# A nanobody against a DUF4189 domain-containing protein

Target, a DUF4189 domain-containing protein from unclassified Shimia: MRFIKPMLGLILLVQASASRAGDCGYEACWGAVAIGPNGAWGYSHSQQSESEARLSVRSACEDDCNVIETFYNACGVLAEASNGGWGFGTADTTARAAETALEYCDGYGSNCEVRVWVCSK

Starting nanobody, numbered sequentially rather than by an antibody scheme: EVQLVESGGGLVQAGGSLRLSCVASGITISRSFMAWYRQPPGNERDWVATINDGETDYADSVKGRFTVSRDNAKNTLYLQMNSLEPEDTATYYCWDLNRRIWGQGTLVTVSS

This is the structural model for those sequences.
């Protein structure tokens, strides 16, 4: 006789990211930023889902971007170094997102510059 | 050489309006990430607004009262400040996010 113990339910503790209703009319206003090796860049915002934001930014980049980062109800920034290193930041303001992106980028290369940003709220 | 020069500061009564200008040389601002910061007396610099090609972002304390814009033909960034409050008293700086270059600043004093 085999007993099947009830599986201990995994309670996913959703960490409280600031989940506020977006100005775009969705609960989560998805955005994306992207950069590529030949100076390509793109952004998308006000998308219903992460997958739609990713598809939209891939289209905006004409498939020339190889770094894509998504976010919702926030601002996102990609910075890029002269050697191709990069950093991503997300925050409720472009200033804070840019600080984070540049800080990470500075850890991987030199002459870091913001390449693209968007807010999706 | 990249240079940013702010102007348009002055003394204004609470509830009044001012427009600040930042004239850029050595860059074409239509393609730059530009921002306004301010430094209240005795305090650190605080972010005010950011602009790129067609998107803007604002600090909560100035939303609905301040508007950042640019005139590409004049290579000039503007900050329109309406409904000014004494708490808006500060030296205002233009900032190029890409090059990390500050202007010299222009003082705004809002009297009650």
């Amino acid at each position: 006789m085999r007993f099947i113990k009830p599986m201990l339910g995994l309670i996913l503790l959703v960490q409280a990211s600031a989940s506020r209703a977006g100005d775009c009319g969705y609960e989560a206003c998805w955005g994306a930023v992207a950069i590529g090796p030949n100076g390509a860049w793109g952004y998308s915002h006000s998308q219903q889902s992460e997958s739609e934001a990713r598809l939209s930014v891939r289209s905006a980049c004409e498939d020339d971007c190889n770094v894509i980062e998504t976010f919702y109800n926030a601002c996102g920034v990609l910075a890029e170094a002269s050697n191709g290193g990069w950093g991503f930041g997300t925050a409720d303001t472009t200033a804070r997102a840019a600080e984070t992106a540049l800080e990470y980028c500075d850890g991987y290369g030199s002459n870091c510059e913001v390449r693209v940003w968007v807010c999706s709220k | 050489e990249v240079q940013l020069v702010e102007s348009g500061g002055g003394l204004v009564q609470a509830g009044g309006s001012l427009r600040l200008s930042c004239v850029a040389s050595g860059i074409t601002i239509s393609r730059s990430f530009m921002a306004w910061y301010r430094q209240p007396p005795g305090n650190e610099r605080d972010w005010v607004a950011t602009i790129n090609d067609g998107e803007t972002d604002y600090a909560d304390s100035v939303k609905g009262r301040f508007t950042v814009s640019r005139d590409n033909a004049k290579n000039t960034l503007y900050l329109q400040m309406n409904s000014l409050e004494p708490e808006d008293t500060a030296t205002y700086y233009c900032w190029d996010l890409n090059r990390r270059i500050w202007g010299q600043g222009t003082l705004v004093t809002v009297s009650s």

All structures and outcomes below were computed, and none has been verified by measurement.

## The CDR2 loop

The first step made D53V and E55W in the binder's CDR2. The starting design had no reliable pose, so neither old residue had assignable contacts. With these edits, the predicted hold on the target loosened. The variant could not be placed either, leaving the loss unexplained.

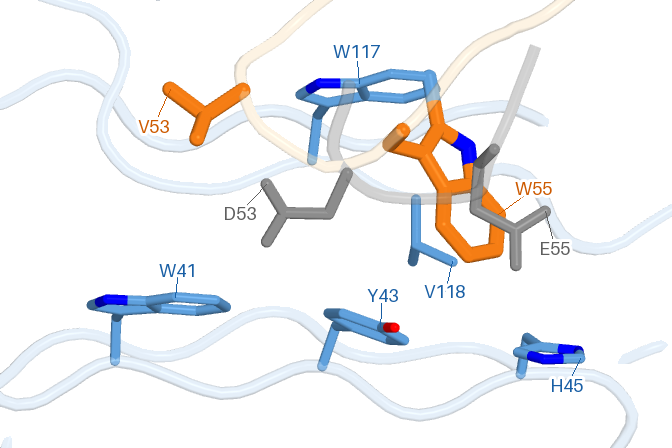
E55W and D53V near target Y43, H45 and W117, with old side chains gray, new ones orange and target residues blue. Each close-up shows one of several predicted models, with close polar atoms joined by dashes; the discussion ignores those that don't recur across predictions.

The next step tried E55L alone, again with no known contacts to lose. Honestly, the mutant looked like a wash in the prediction. Its pose remained uncertain, and the starting sequence stayed the working design.

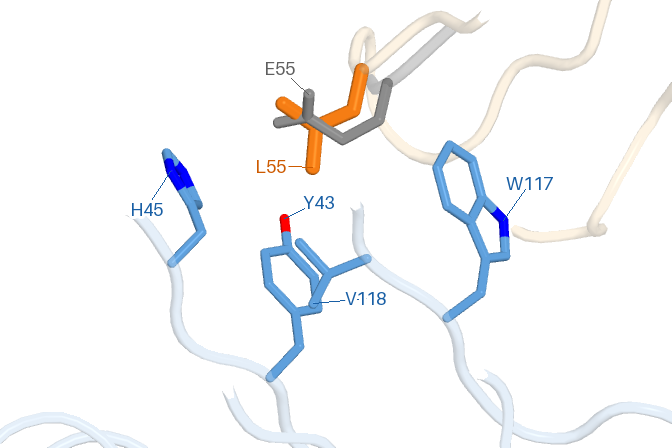
E55L near target Y43, H45, W117 and V118.

## The loops against helix and strand

R31T in CDR1 and L97F in CDR3 came next, both at positions with no established partners. Predicted affinity improved greatly, and this became the working design. A pose emerged in which binder F97 lay against target helix residues A95, A98 and L102, while T31 made no lasting contact. Small alanines plausibly left room for an aromatic ring, though neither edit was tested alone.

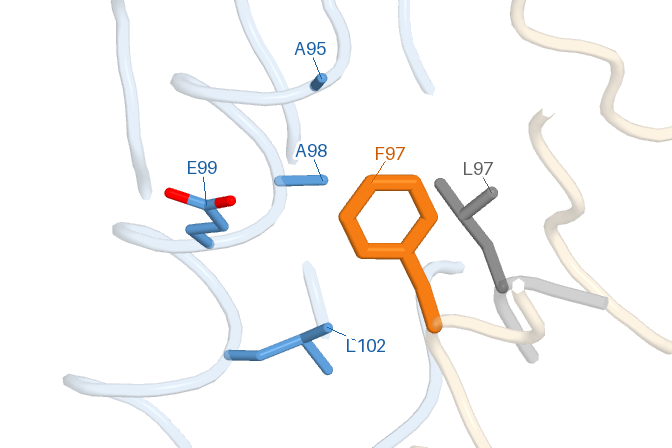
L97F beside target A95, A98, E99 and L102.

F33L was then paired with E55L. Binder F33 had touched target A98, V114 and W117, while E55 hydrogen-bonded to target Y43 and rested on W117. With both edits made, predicted affinity climbed sharply, and both were kept. L33 retained V114 and W117, and L55 packed against Y43 and W117. Leucines seemed to suit these nonpolar strand residues. E55L had made no difference earlier, but that binder had lacked a defined pose.

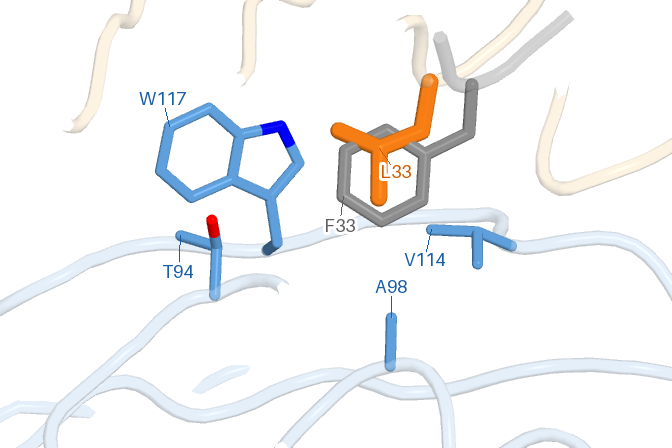
F33L beside target T94, A98, V114 and W117.

The following step combined L55F with R100Y. Binder L55 had covered target Y43 and W117, while R100 touched L102, formed a salt bridge with D106 and hydrogen-bonded to the C112 backbone. This binder was predicted to fall far short of the working design. F55 additionally reached target H45 and V118, but Y100 kept only L102, which binder F97 no longer touched. Losing arginine's polar links probably outweighed the added packing.

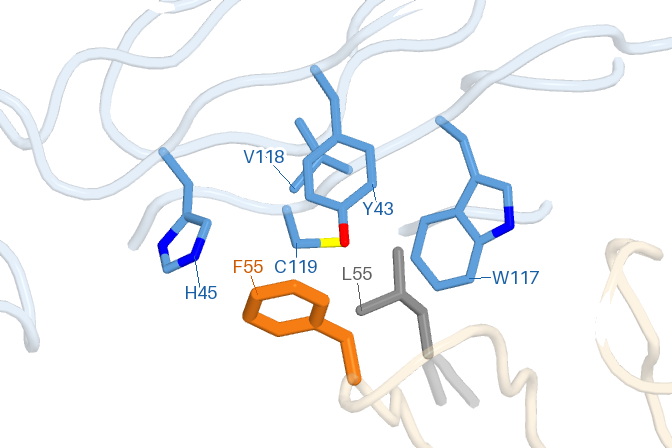
L55F among target Y43, H45, W117, V118 and C119.

N98W replaced a binder asparagine that lay against target E113 and hydrogen-bonded to the V114 backbone. The modelled hold loosened drastically. No dependable pose remained, perhaps because the bulky ring could not reproduce the small amide's bond to the strand.

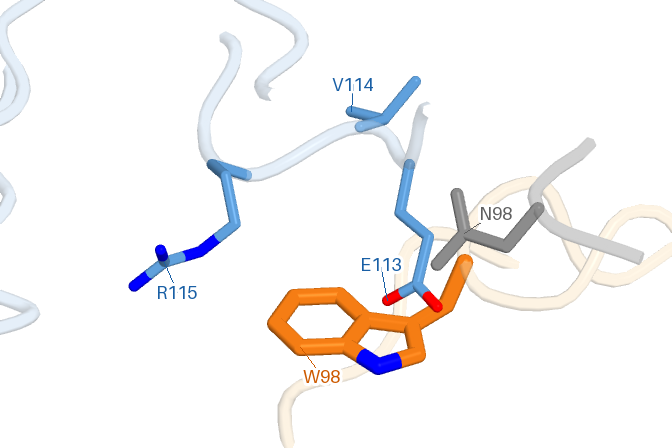
N98W near target E113, V114 and R115.

T28I was tried with L55E. Binder T28 had no stable partner, while L55 touched target Y43 and W117. This mutant looked like a step backward in the model. I28 also made no steady contact, and E55 kept only W117. The loss of Y43 was the likelier cause, suggesting that this aromatic patch preferred leucine to a charge.

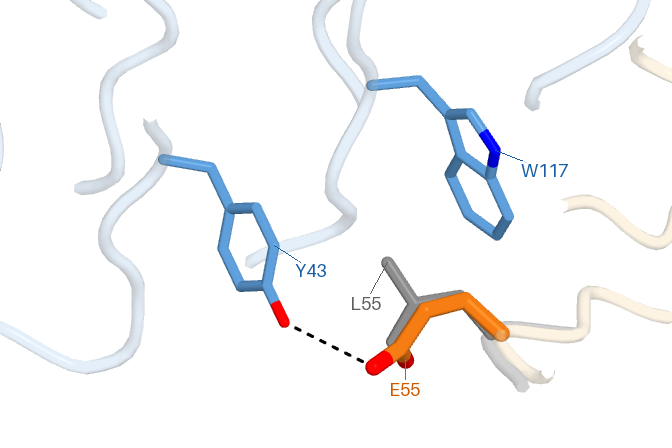
L55E beside target Y43 and W117.

Next came L33V and T56F. Binder L33 had packed against target V114 and W117, and T56 merely grazed W117. Predicted affinity was severely compromised. V33 kept both partners, F56 still only brushed W117, and binder T50 gained contact with it. These contacts did not explain so large a loss.

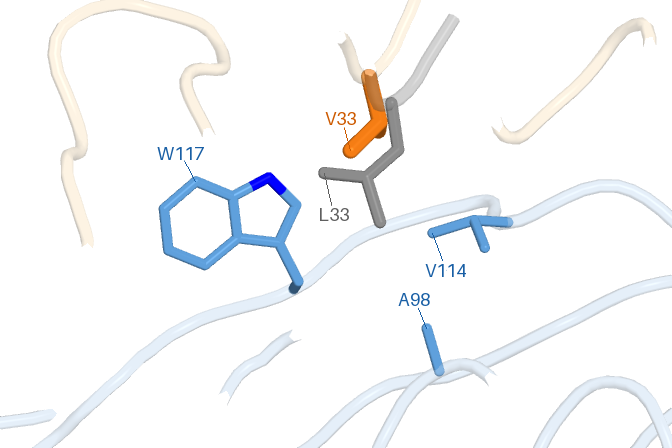
L33V beside target A98, V114 and W117.

## Around target W117 and V114

N52G removed a binder side chain that had rested on target W117. With this edit, predicted affinity climbed, and it joined the working design. The G52 backbone hydrogen-bonded to W117, binder L55 gained target V118, and binder D57 gained W117. Removing the side chain apparently let CDR2 settle closer to the strand.

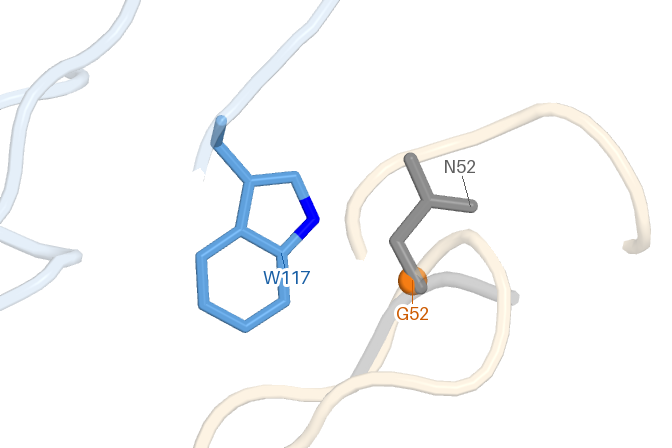
N52G beside target W117.

N98F again replaced the binder asparagine that touched target E113 and bonded to the V114 backbone. The binder bearing it badly underperformed the working design in the prediction. F98 kept E113 but could not make the hydrogen bond, and binder D57 lost a bond to target T94 and its packing on W117. Both aromatic replacements thus pointed to a need for a compact polar group here.

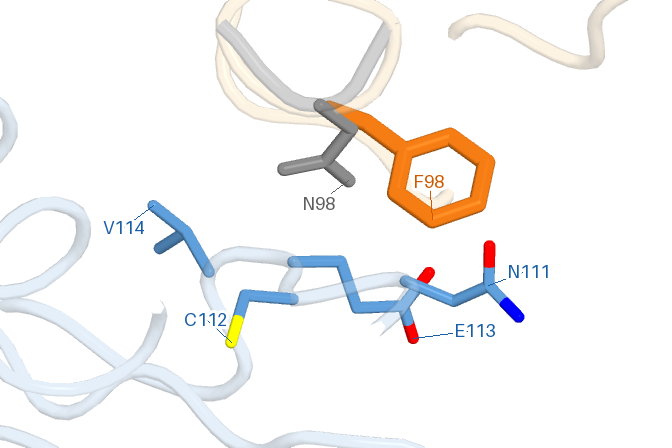
N98F near target N111, C112, E113 and V114.

T50N was combined with G52I. Binder T50 had both touched and hydrogen-bonded to target T94, and G52 bonded to W117 through its backbone. The predicted hold loosened greatly. N50 kept only the hydrogen bond, and I52 traded its bond for packing on W117. Binder Y37 gained a bond to target E99, but L33 lost W117, and L55 lost Y43 and V118. Bulk at position 52 may have pushed the loops away.

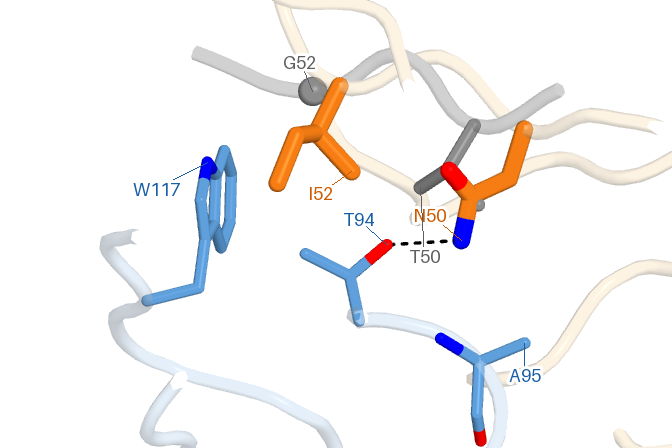
T50N and G52I beside target T94, A95 and W117.

T56I and D57Y followed. Binder T56 had only skimmed target W117. D57 hydrogen-bonded to the side chain and backbone of target T94, touched T94, W117 and C119, and formed a salt bridge with K121. In the model, this mutant looked like a setback. I56 had no steady partner, while Y57 packed on T94 and C119 and bonded to the C119 backbone. Binder D53 gained W117, but the new contacts probably could not replace the salt bridge and T94 bonds.

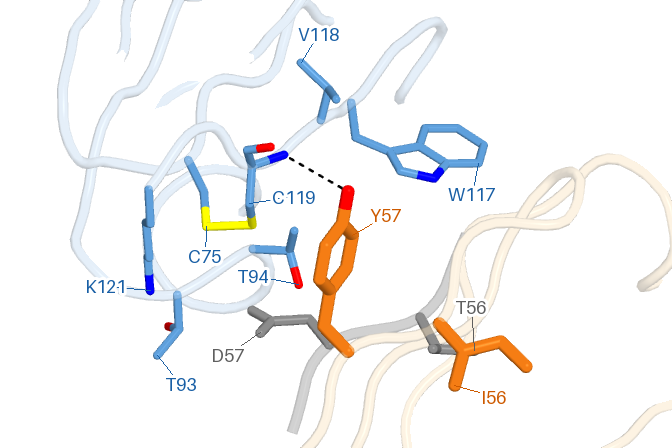
D57Y and T56I near target T94, W117, C119 and K121.

L33T and G52Y altered the binder leucine lying on target V114 and W117 and the glycine bonded to W117. Predicted affinity was heavily compromised. T33 kept both partners, and Y52 and binder T50 packed on W117, but the backbone bond disappeared and binder L55 again lost Y43 and V118. This echo of G52I suggested crowding at position 52, although neither edit there was isolated.

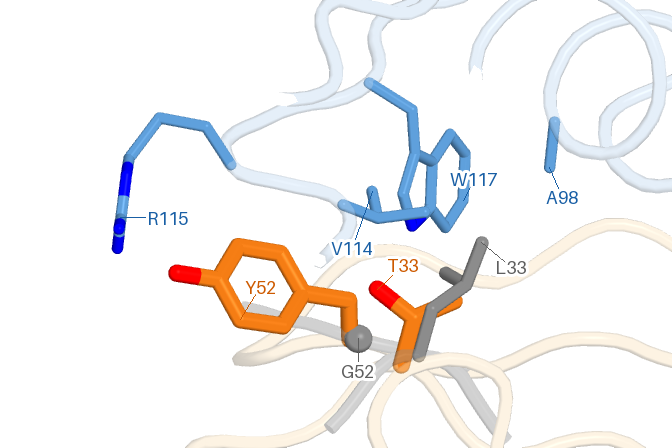
L33T and G52Y near target A98, V114, R115 and W117.

## Binder position 57 and the T94–K121 patch

L33R and D57I exchanged the binder's leucine on target V114 and W117 and its aspartate linking T94 to K121. With this pair, computed affinity slipped a long way. The binder adopted a different pose, where neither new residue made steady contact. Placing a charge on a nonpolar patch while removing one from a polar patch likely undermined the original fit.

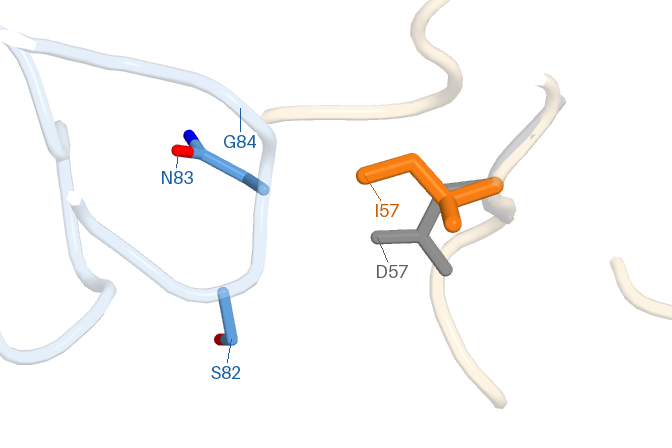
D57I near target S82, N83 and G84, with the old binder laid onto the new pose.

D57Q and R100M neutralized two binder residues, which had formed salt bridges with target K121 and D106 and hydrogen bonds to T94 and C112. This binder was predicted to perform far below the working design. It had no reliable pose, consistent with those charges helping to locate it, though their separate shares were unknown.

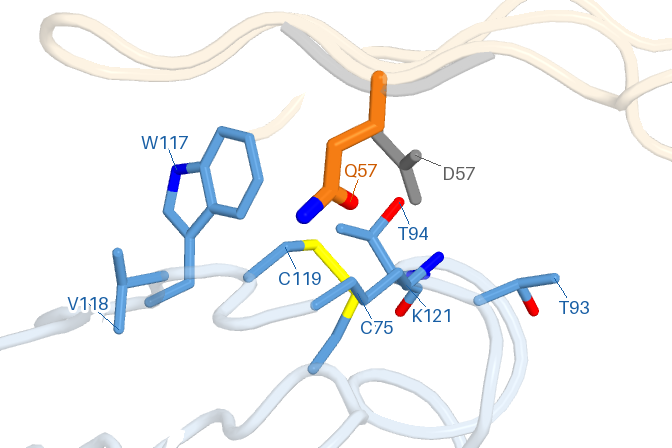
D57Q near target T94, C119 and K121, with the variant laid onto the earlier design's pose.

L55I was paired with D57T. Binder L55 had covered target Y43, W117 and V118, while D57 joined T94, W117, C119 and K121. The expected hold weakened markedly. I55 touched only V118 and C119, and T57 touched T93 and bonded to T94 without a salt bridge. Binder Y37 gained a bond to target E99, but L33 lost V114 and T50 lost T94. Altered branching and the missing charge may together have shifted CDR2.

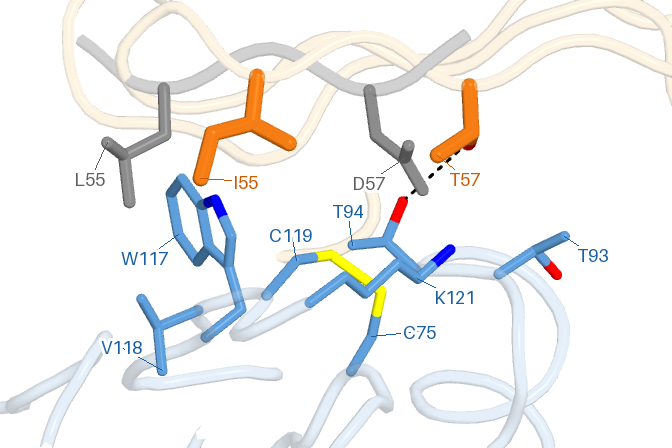
D57T and L55I near target T93, T94, V118, C119 and K121.

## The interface as a whole

The best design carried R31T, F33L, N52G, E55L and L97F. It had a confidently modelled interface and was predicted to bind far better than the start.

Final sequence: EVQLVESGGGLVQAGGSLRLSCVASGITISTSLMAWYRQPPGNERDWVATIGDGLTDYADSVKGRFTVSRDNAKNTLYLQMNSLEPEDTATYYCWDFNRRIWGQGTLVTVSS

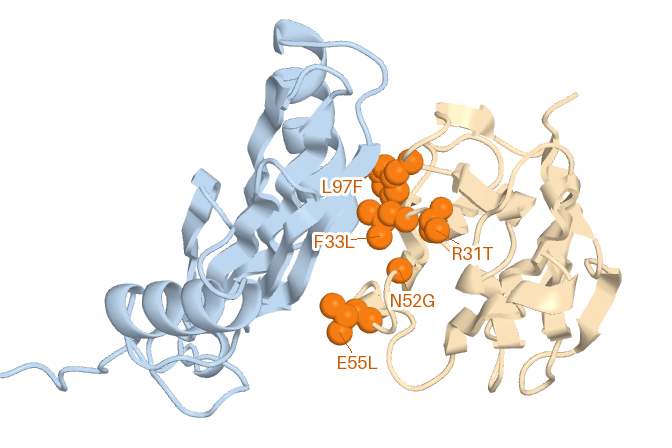
The final complex, with the target pale blue, the binder pale orange and side chains that differ from the start as orange spheres.

The predictions favored a nonpolar core. Binder leucines at 33 and 55 covered target V114, W117, Y43 and V118, while glycine at 52 let the backbone bond to W117. On the target helix, binder F97 covered A95, A98 and L102, and framework W47 touched A95 and the adjoining T93.

Around this core, they favored specific polar partners: binder T50 for target T94, D57 for T94 and K121, N98 for the V114 backbone, and R100 for D106 and the C112 backbone. Binder R99 also paired with target E113 but was never varied.

The clearest things to avoid were aromatic rings at binder position 98 and a return to asparagine at 52. Paired edits also argued against bulk at 52, replacing either core leucine, and removing the charges at 57 and 100.